A tryptophan on one of its helices is the most distinctive residue at the site our binder faces on the GON domain-containing protein. The binder is a helical miniprotein of 87 residues.

The target sequence, possibly one domain of a larger protein: MGLRYDSYCGLNCGACPVGMANEAGDADVLKELAERWGMDVRELECAGCKSPVTAVFCSECRIRSCARERGLEFCFQCAEYPCDRLVSFSDDDAPHHSVVLKNLSRIREAGLRKWLQEQSERWSCEVCGRRFGWYSETCPGCGSVLYNSVLEERDLES

The starting binder: DDDDDDDDNISYQDYMFAIYALRYYKRKFKYLLKNGSSKEEAEKLIEKFKKFEKNNPNLLKHPKLKPLLKKVEKLFRPLLAKVAASQ

Computed backbone of the complex, before any changes:
Amino acid sequence: MGLRYDSYCGLNCGACPVGMANEAGDADVLKELAERWGMDVRELECAGCKSPVTAVFCSECRIRSCARERGLEFCFQCAEYPCDRLVSFSDDDAPHHSVVLKNLSRIREAGLRKWLQEQSERWSCEVCGRRFGWYSETCPGCGSVLYNSVLEERDLES
Amino acid sequence: DDDDDDDDNISYQDYMFAIYALRYYKRKFKYLLKNGSSKEEAEKLIEKFKKFEKNNPNLLKHPKLKPLLKKVEKLFRPLLAKVAASQ
Repeated sequence: MGLRYDSYCGLNCGACPVGMANEAGDADVLKELAERWGMDVRELECAGCKSPVTAVFCSECRIRSCARERGLEFCFQCAEYPCDRLVSFSDDDAPHHSVVLKNLSRIREAGLRKWLQEQSERWSCEVCGRRFGWYSETCPGCGSVLYNSVLEERDLES
Repeated sequence: DDDDDDDDNISYQDYMFAIYALRYYKRKFKYLLKNGSSKEEAEKLIEKFKKFEKNNPNLLKHPKLKPLLKKVEKLFRPLLAKVAASQ
């Protein structure tokens, strides 16, 4: 099953650990996550935020439901953009949320195709090219330190 | 795995999945309390949460998780009492 990478809010689902495991068909990773966190493995099935099959975390996302109800492709198309819900999301305790407004600005400026190309490079190990996710610390292929969401958020706060 | 600093520094992935898991348990407990449940249904969810707690003892002590954990436990306690009373 394919994974759609773009979201309404500016997250790249291609860097989500759950999204990556689904795209790879990695049943063992999904089973381990479900076991550790007490979830049903079917609750972790995901084809992306804009797809009909989303992990339980996205199926209940109020940003997702709002954008879908309004028929938006991206939150920047809303007259209330950037709304309090989106701003609060970008400034919560999750480092990977910190860049959603920056991402939406780039998508609006350069278009989705260009942004996806940039994101493909952004989430690939600069030494060996292996894809990594928001919270990967070292590349599993070569051991290099990865520029993950924690480091990215830190740079925004400077 | 005995480095001086690593036990206080929970990985961000673990922290984020703990948040997502606690929100999951909050929703499930709230749903069962509001809509009722069979004894078996409640027991199954209670055992899942106990397993989650057993699997993550150090993670759940993290100060940033405490407020959400307290909210979940406030919902867990009445459900646990309901099951105990039905015996």

Every structure and outcome here comes from a model, so treat them as plausible predictions that no experiment has checked.

That tryptophan is the target's W37. At the start, the binder surrounds it with F17, A18 and A21 from helix 2, along with F52, N56 and L59. Helix 2 also runs past the target's F57, P95 and Y135. Each design mutates the incumbent, the best binder so far.

Do Y12→G, A21→Q, N56→A and L59→S hurt binding? Yes, the model predicts a large loss and cannot place the binder reliably. Glycine removes the ring that lay against the target's P95, Y135 and V150. The other mutations all disturb neighbors of the target's W37, and alanine cannot make N56's side-chain hydrogen bonds at the target's R36. Any of these could matter.

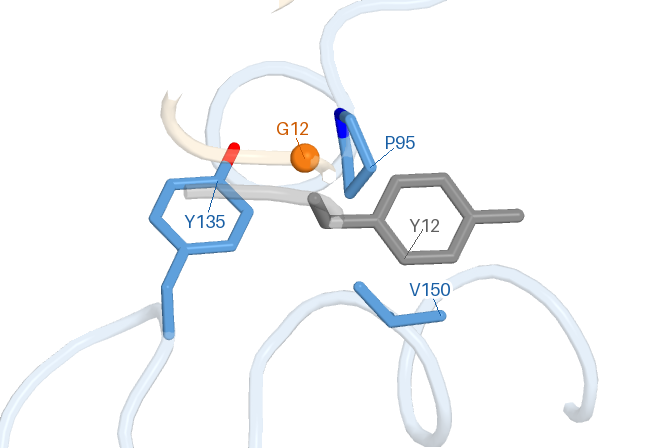
Y12→G beside the target's P95, Y135 and V150, with the old side chain in gray, the new in orange and target residues in blue. Here and below, any dashes link polar atoms that lie close in one sampled model; some don't hold up in repeat predictions, and the text doesn't count them.

Would Q13→E, Y20→F, A21→I and K48→Q make the binder better? Probably, yes, by a wide margin, and this becomes the incumbent. Alanine 21 touched only the target's W37, while isoleucine reaches the target's F57 too, plausibly filling a greasy gap between the rings. The binder's F20 stays on that same F57 without its hydroxyl. Q48 remains against the target's G38 and adds a hydrogen bond to its E43, while the binder's E13 keeps the target's Y135 but leaves its P17. The credit belongs to the whole set.

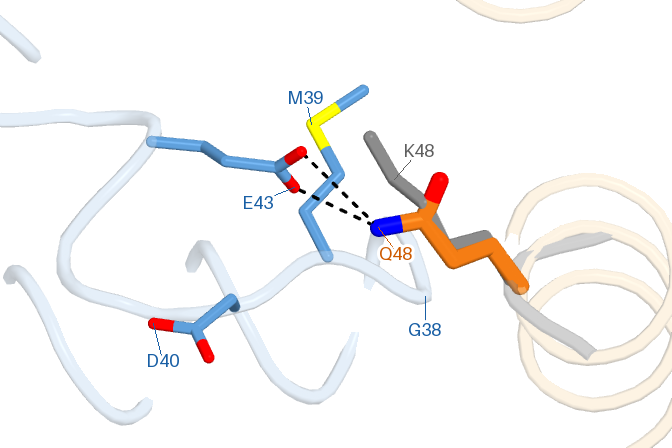
K48→Q near the target's G38, M39, D40 and E43, with the old binder overlaid on the new pose.

Are F20→M, Y25→W, K28→A and K44→M something I'd regret ordering? Probably; predicted binding gets much worse, with no dependable pose. The binder's K28 and K44 had formed salt bridges with the target's E60 and E43, which neutral side chains cannot do. The design also gives up the ring resting on the target's F57 and the tyrosine that hydrogen-bonded to the backbone of its W37.

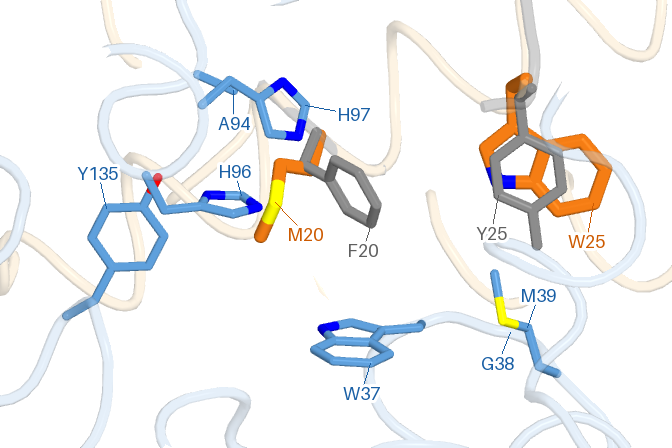
F20→M and Y25→W overlaid on the earlier pose, near the target's W37, M39, H96 and Y135.

If Y12→E, I21→M, R23→K and K51→R were the only differences from the incumbent, would binding remain the same? No, it is expected to decrease. The binder's E12 gains a salt bridge to the target's R154, and K23 keeps the one to the target's D93, but R51 loses the one to the target's E35. Methionine 21 touches the same rings as isoleucine, though a flexible chain may brace them less well.

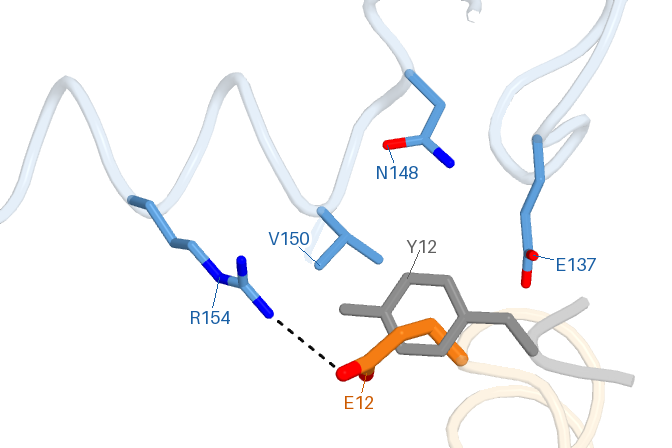
Y12→E among the target's E137, N148, V150 and R154.

Is the design with F17→Y and R23→K better, worse or the same? Better, in the model, and it takes over as incumbent. Tyrosine keeps phenylalanine's partners on the target: P17, W37 and Y135. Lysine trades arginine's salt bridge with the target's D93 for a hydrogen bond to the backbone of its D92. These contacts don't clearly explain the gain.

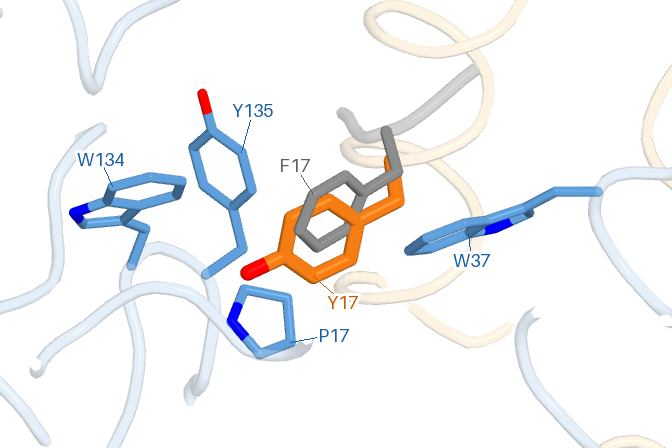
F17→Y beside the target's P17, W37, W134 and Y135.

Does the design with F20→Q, I21→Q, Y24→M and F52→H bind more tightly? No, it is predicted to bind far less tightly, and its placement becomes uncertain. The original side chains together covered the target's W37, M39, V56, F57 and H96. Glutamine and histidine are probably poor substitutes on this largely nonpolar patch, since burying polar groups is costly unless they find partners.

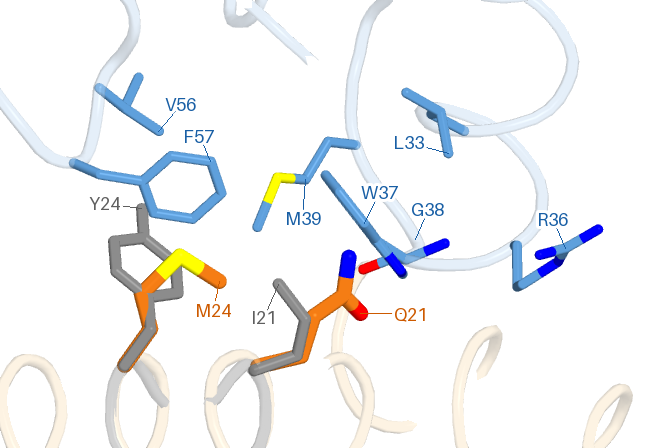
Y24→M and I21→Q overlaid on the earlier pose, near the target's W37, M39, V56 and F57.

Do E13→V, K23→Y, Y25→V and N56→M hurt binding? Yes, badly, according to the prediction, and the binder shifts on the target. The new tyrosine 23 spreads over the target's D93, A94, P95 and Y135. But the outgoing K23, Y25 and N56 had hydrogen-bonded to the target's backbone at D92, W37 and R36, and those bonds vanish. Valine 13 also lets go of the target's Y135. Added packing seems unable to replace those anchors.

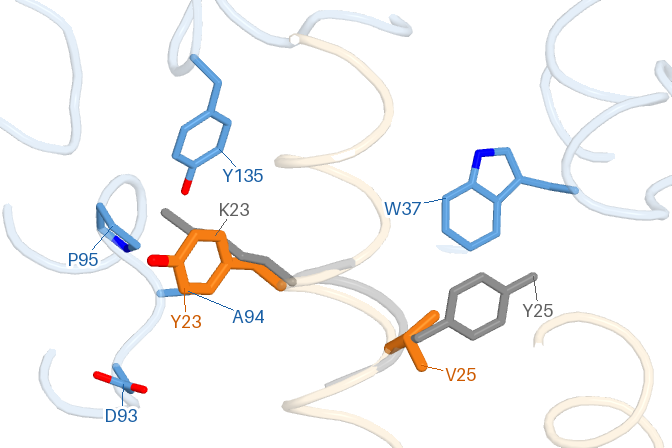
K23→Y and Y25→V near the target's W37, D93, P95 and Y135, with the old binder overlaid on the new pose.

Would Y12→E, M16→L, Y17→T and L69→V make the binder better? Probably, yes, and we have a new incumbent. The contacts offer little explanation. Leucine 16 keeps the target's P95 and Y135 but leaves its V150, threonine 17 retains only the target's W37, and position 69 has no lasting contact before or after. The binder's E12 touches the target's V150 while sitting near the like-charged E137. Leucine's good helix propensity might help, but that is a guess. Y12→E has now appeared in both a losing and a winning design.

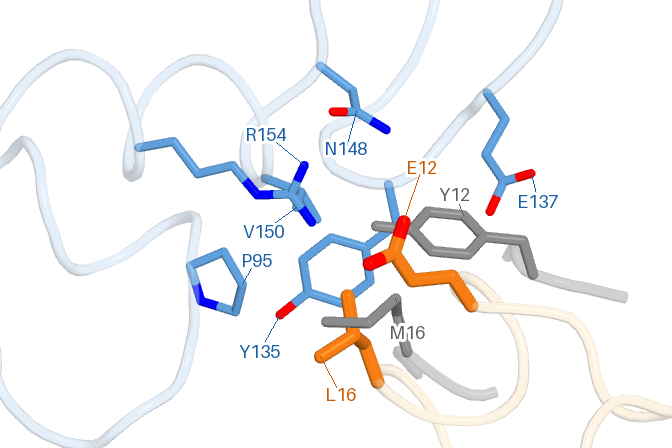
Y12→E and M16→L near the target's P95, Y135, E137 and V150.

Would I regret ordering E13→Q, K23→T, R27→E and F52→Y? Probably; the modelled binding gets worse. Glutamine 13 still meets the target's Y135, tyrosine 52 still meets its W37, and position 27 stays out of steady contact. The clearest loss is at 23, where threonine looks too short for lysine's hydrogen bond to the target's D92 backbone.

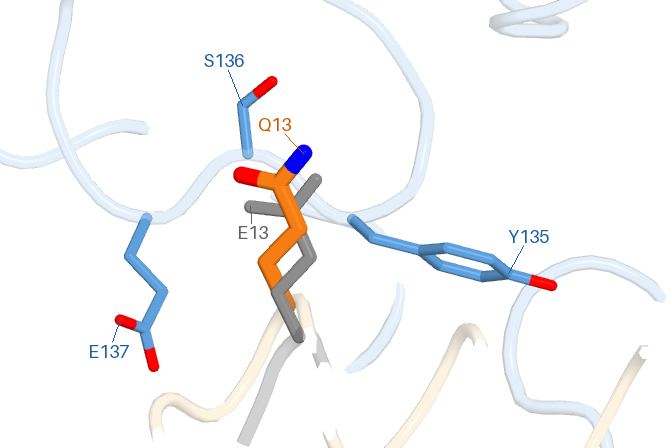
E13→Q beside the target's Y135, S136 and E137.

If E13→L and I21→E were the only differences, would binding remain the same? No, the prediction drops sharply, and no convincing pose emerges. Isoleucine 21 sat among the target's W37, M39 and F57, an unwelcoming place for a negative charge. That is the likelier culprit, although replacing the glutamate against the target's Y135 may contribute.

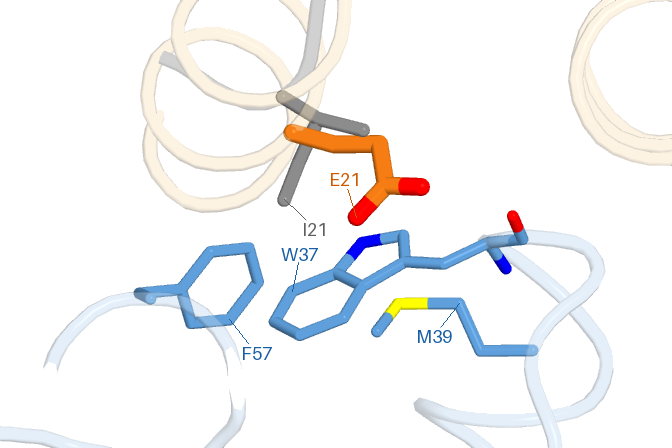
I21→E beside the target's W37, M39 and F57.

How does the design with F20→V, K23→Q, Q48→N and F52→L compare: better, worse or the same? Much worse, by prediction. Valine 20 no longer reaches the target's F57, glutamine 23 only grazes its D92, and asparagine 48 loses the hydrogen bond to its E43. Leucine 52 does stay on the target's W37. The shorter side chains apparently leave the interface underfilled.

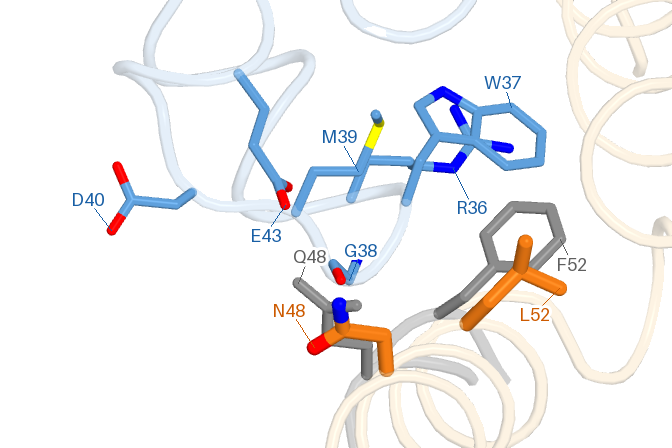
Q48→N and F52→L near the target's W37, G38 and E43.

Does the design with E12→N, E13→D, Q48→N and F52→G bind more tightly? No, the computed binding is far weaker. Asparagine 12 turns a potential repulsion from the target's E137 into hydrogen bonding, and asparagine 48 bonds to the target's G38 backbone instead of its E43. Meanwhile aspartate 13 slips almost off the target's Y135, and glycine 52 leaves no side chain to cover its W37. That lost ring, plus glycine's tendency to loosen helices, probably outweighs the new bonds.

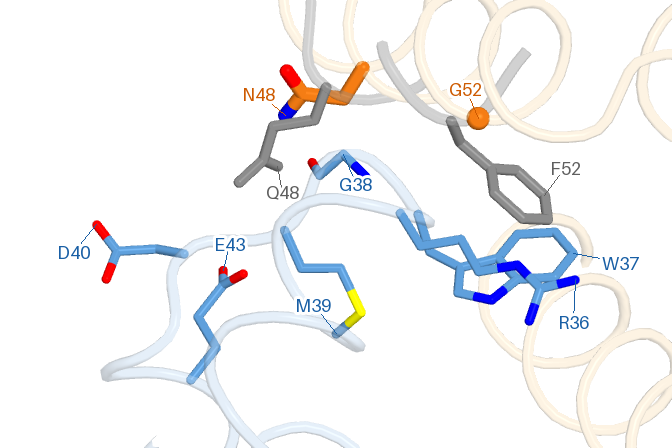
Q48→N and F52→G near the target's R36, W37, G38 and E43.

Do E12→R and K51→S hurt binding? No, predicted binding is essentially unchanged, so the incumbent stays. Arginine 12 ends the like-charge pairing with the target's E137 but hardly touches it or V150. Serine 51 gives up the salt bridge to the target's E35. Either both positions are forgiving or the effects cancel.

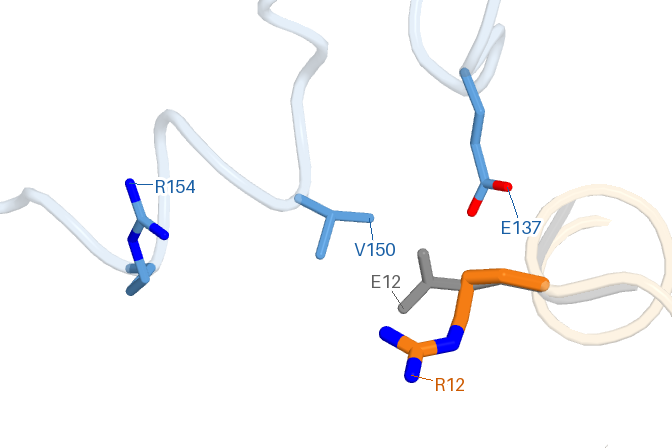
E12→R near the target's E137, V150 and R154.

Would S11→P, T17→F, F20→I and I21→F make the binder better? Probably not; it looks far worse. Yet phenylalanine 17 adds the target's P17, V18 and L33, phenylalanine 21 adds its L44, and isoleucine 20 still reaches its F57. Proline 11, in a loop, just brushes the target's E137. The binder's K23 does lose its backbone hydrogen bond, so the added bulk may disturb the fit, but the contacts leave the size of the drop unexplained.

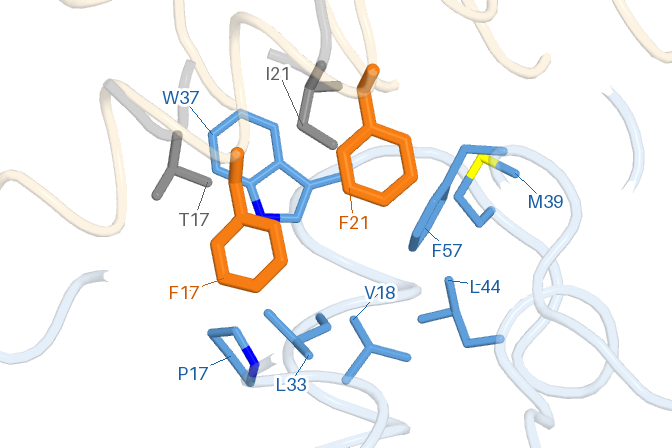
I21→F and T17→F near the target's P17, L33, W37, L44 and F57.

Are L16→I, I21→M, K23→R and N56→F an order I'd regret? Probably; binding is predicted to fall a long way. Positions 16 and 21 keep their partners. Arginine 23 exchanges the hydrogen bond to the target's D92 backbone for a salt bridge with its D93, and phenylalanine 56 leans on the target's R36 without asparagine's backbone hydrogen bond. The binder's F20 also leaves the target's H96. Losing those backbone bonds may again be costly.

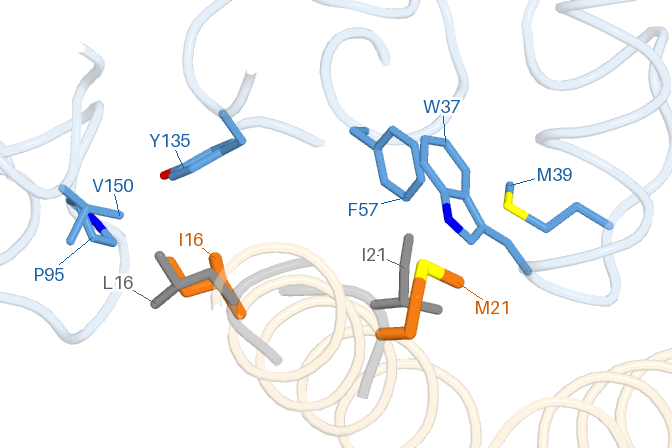
I21→M and L16→I near the target's W37, M39, F57, P95 and Y135.

If Y24→F and P63→R were the only differences, would binding remain the same? Yes, it is expected to stay about level, and the incumbent holds. Phenylalanine covers the target's M39, V56 and F57 just as tyrosine did, suggesting that the ring matters more than the hydroxyl. Position 63, in a loop, has no persistent contact in either form.

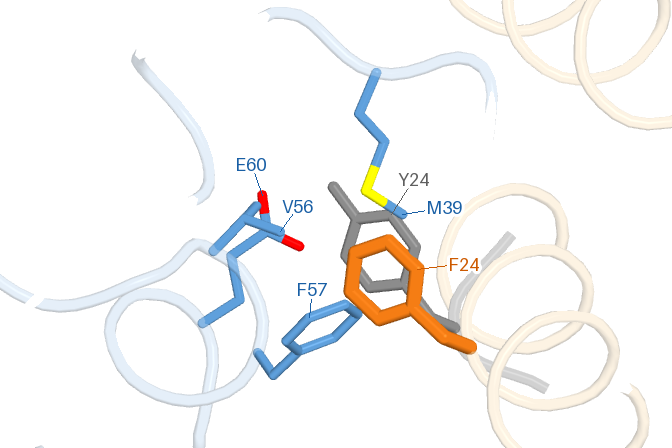
Y24→F beside the target's M39, V56, F57 and E60.

The best design overall therefore carries Y12→E, Q13→E, M16→L, F17→T, Y20→F, A21→I, R23→K, K48→Q and L69→V. It is predicted to bind far better than the start, with a confidently modelled interface.

Its sequence: DDDDDDDDNISEEDYLTAIFILKYYKRKFKYLLKNGSSKEEAEKLIEQFKKFEKNNPNLLKHPKLKPLVKKVEKLFRPLLAKVAASQ

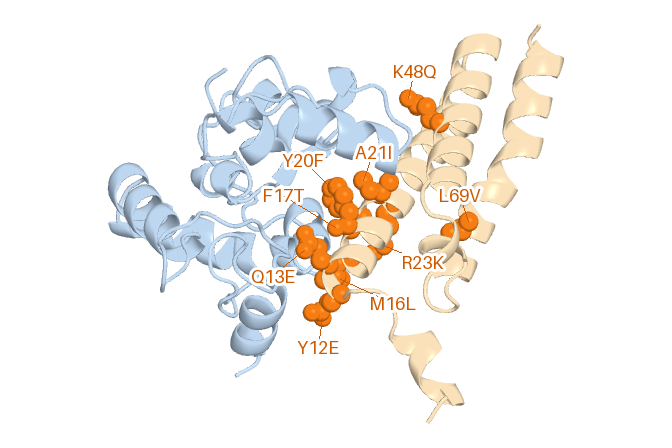
The whole final complex, with the target in pale blue, the binder in pale orange and side chains that differ from the start as orange spheres.

What does this target want? Because mutations came in groups, the single-position lessons are inferences. Above all, the predictions favor well-fitted nonpolar cover for the target's W37, M39, V56 and F57: on the binder, phenylalanine at 20 and 52, isoleucine at 21, and tyrosine or phenylalanine at 24. The binder's L16 and E13 extend the interface to the target's Y135, while position 17 can be as small as threonine.

Around that core, the predictions favor polar side chains with the right reach. The binder's K23, Y25 and N56 hydrogen-bond to the target's backbone, Q48 reaches the target's E43, and K28 and K44 pair with its E60 and D40. Positions 12, 51 and 63 look more tolerant. The models argue against polar or charged residues at 21, shrinking the rings at 20 and 52, and trading backbone hydrogen bonds for extra bulk.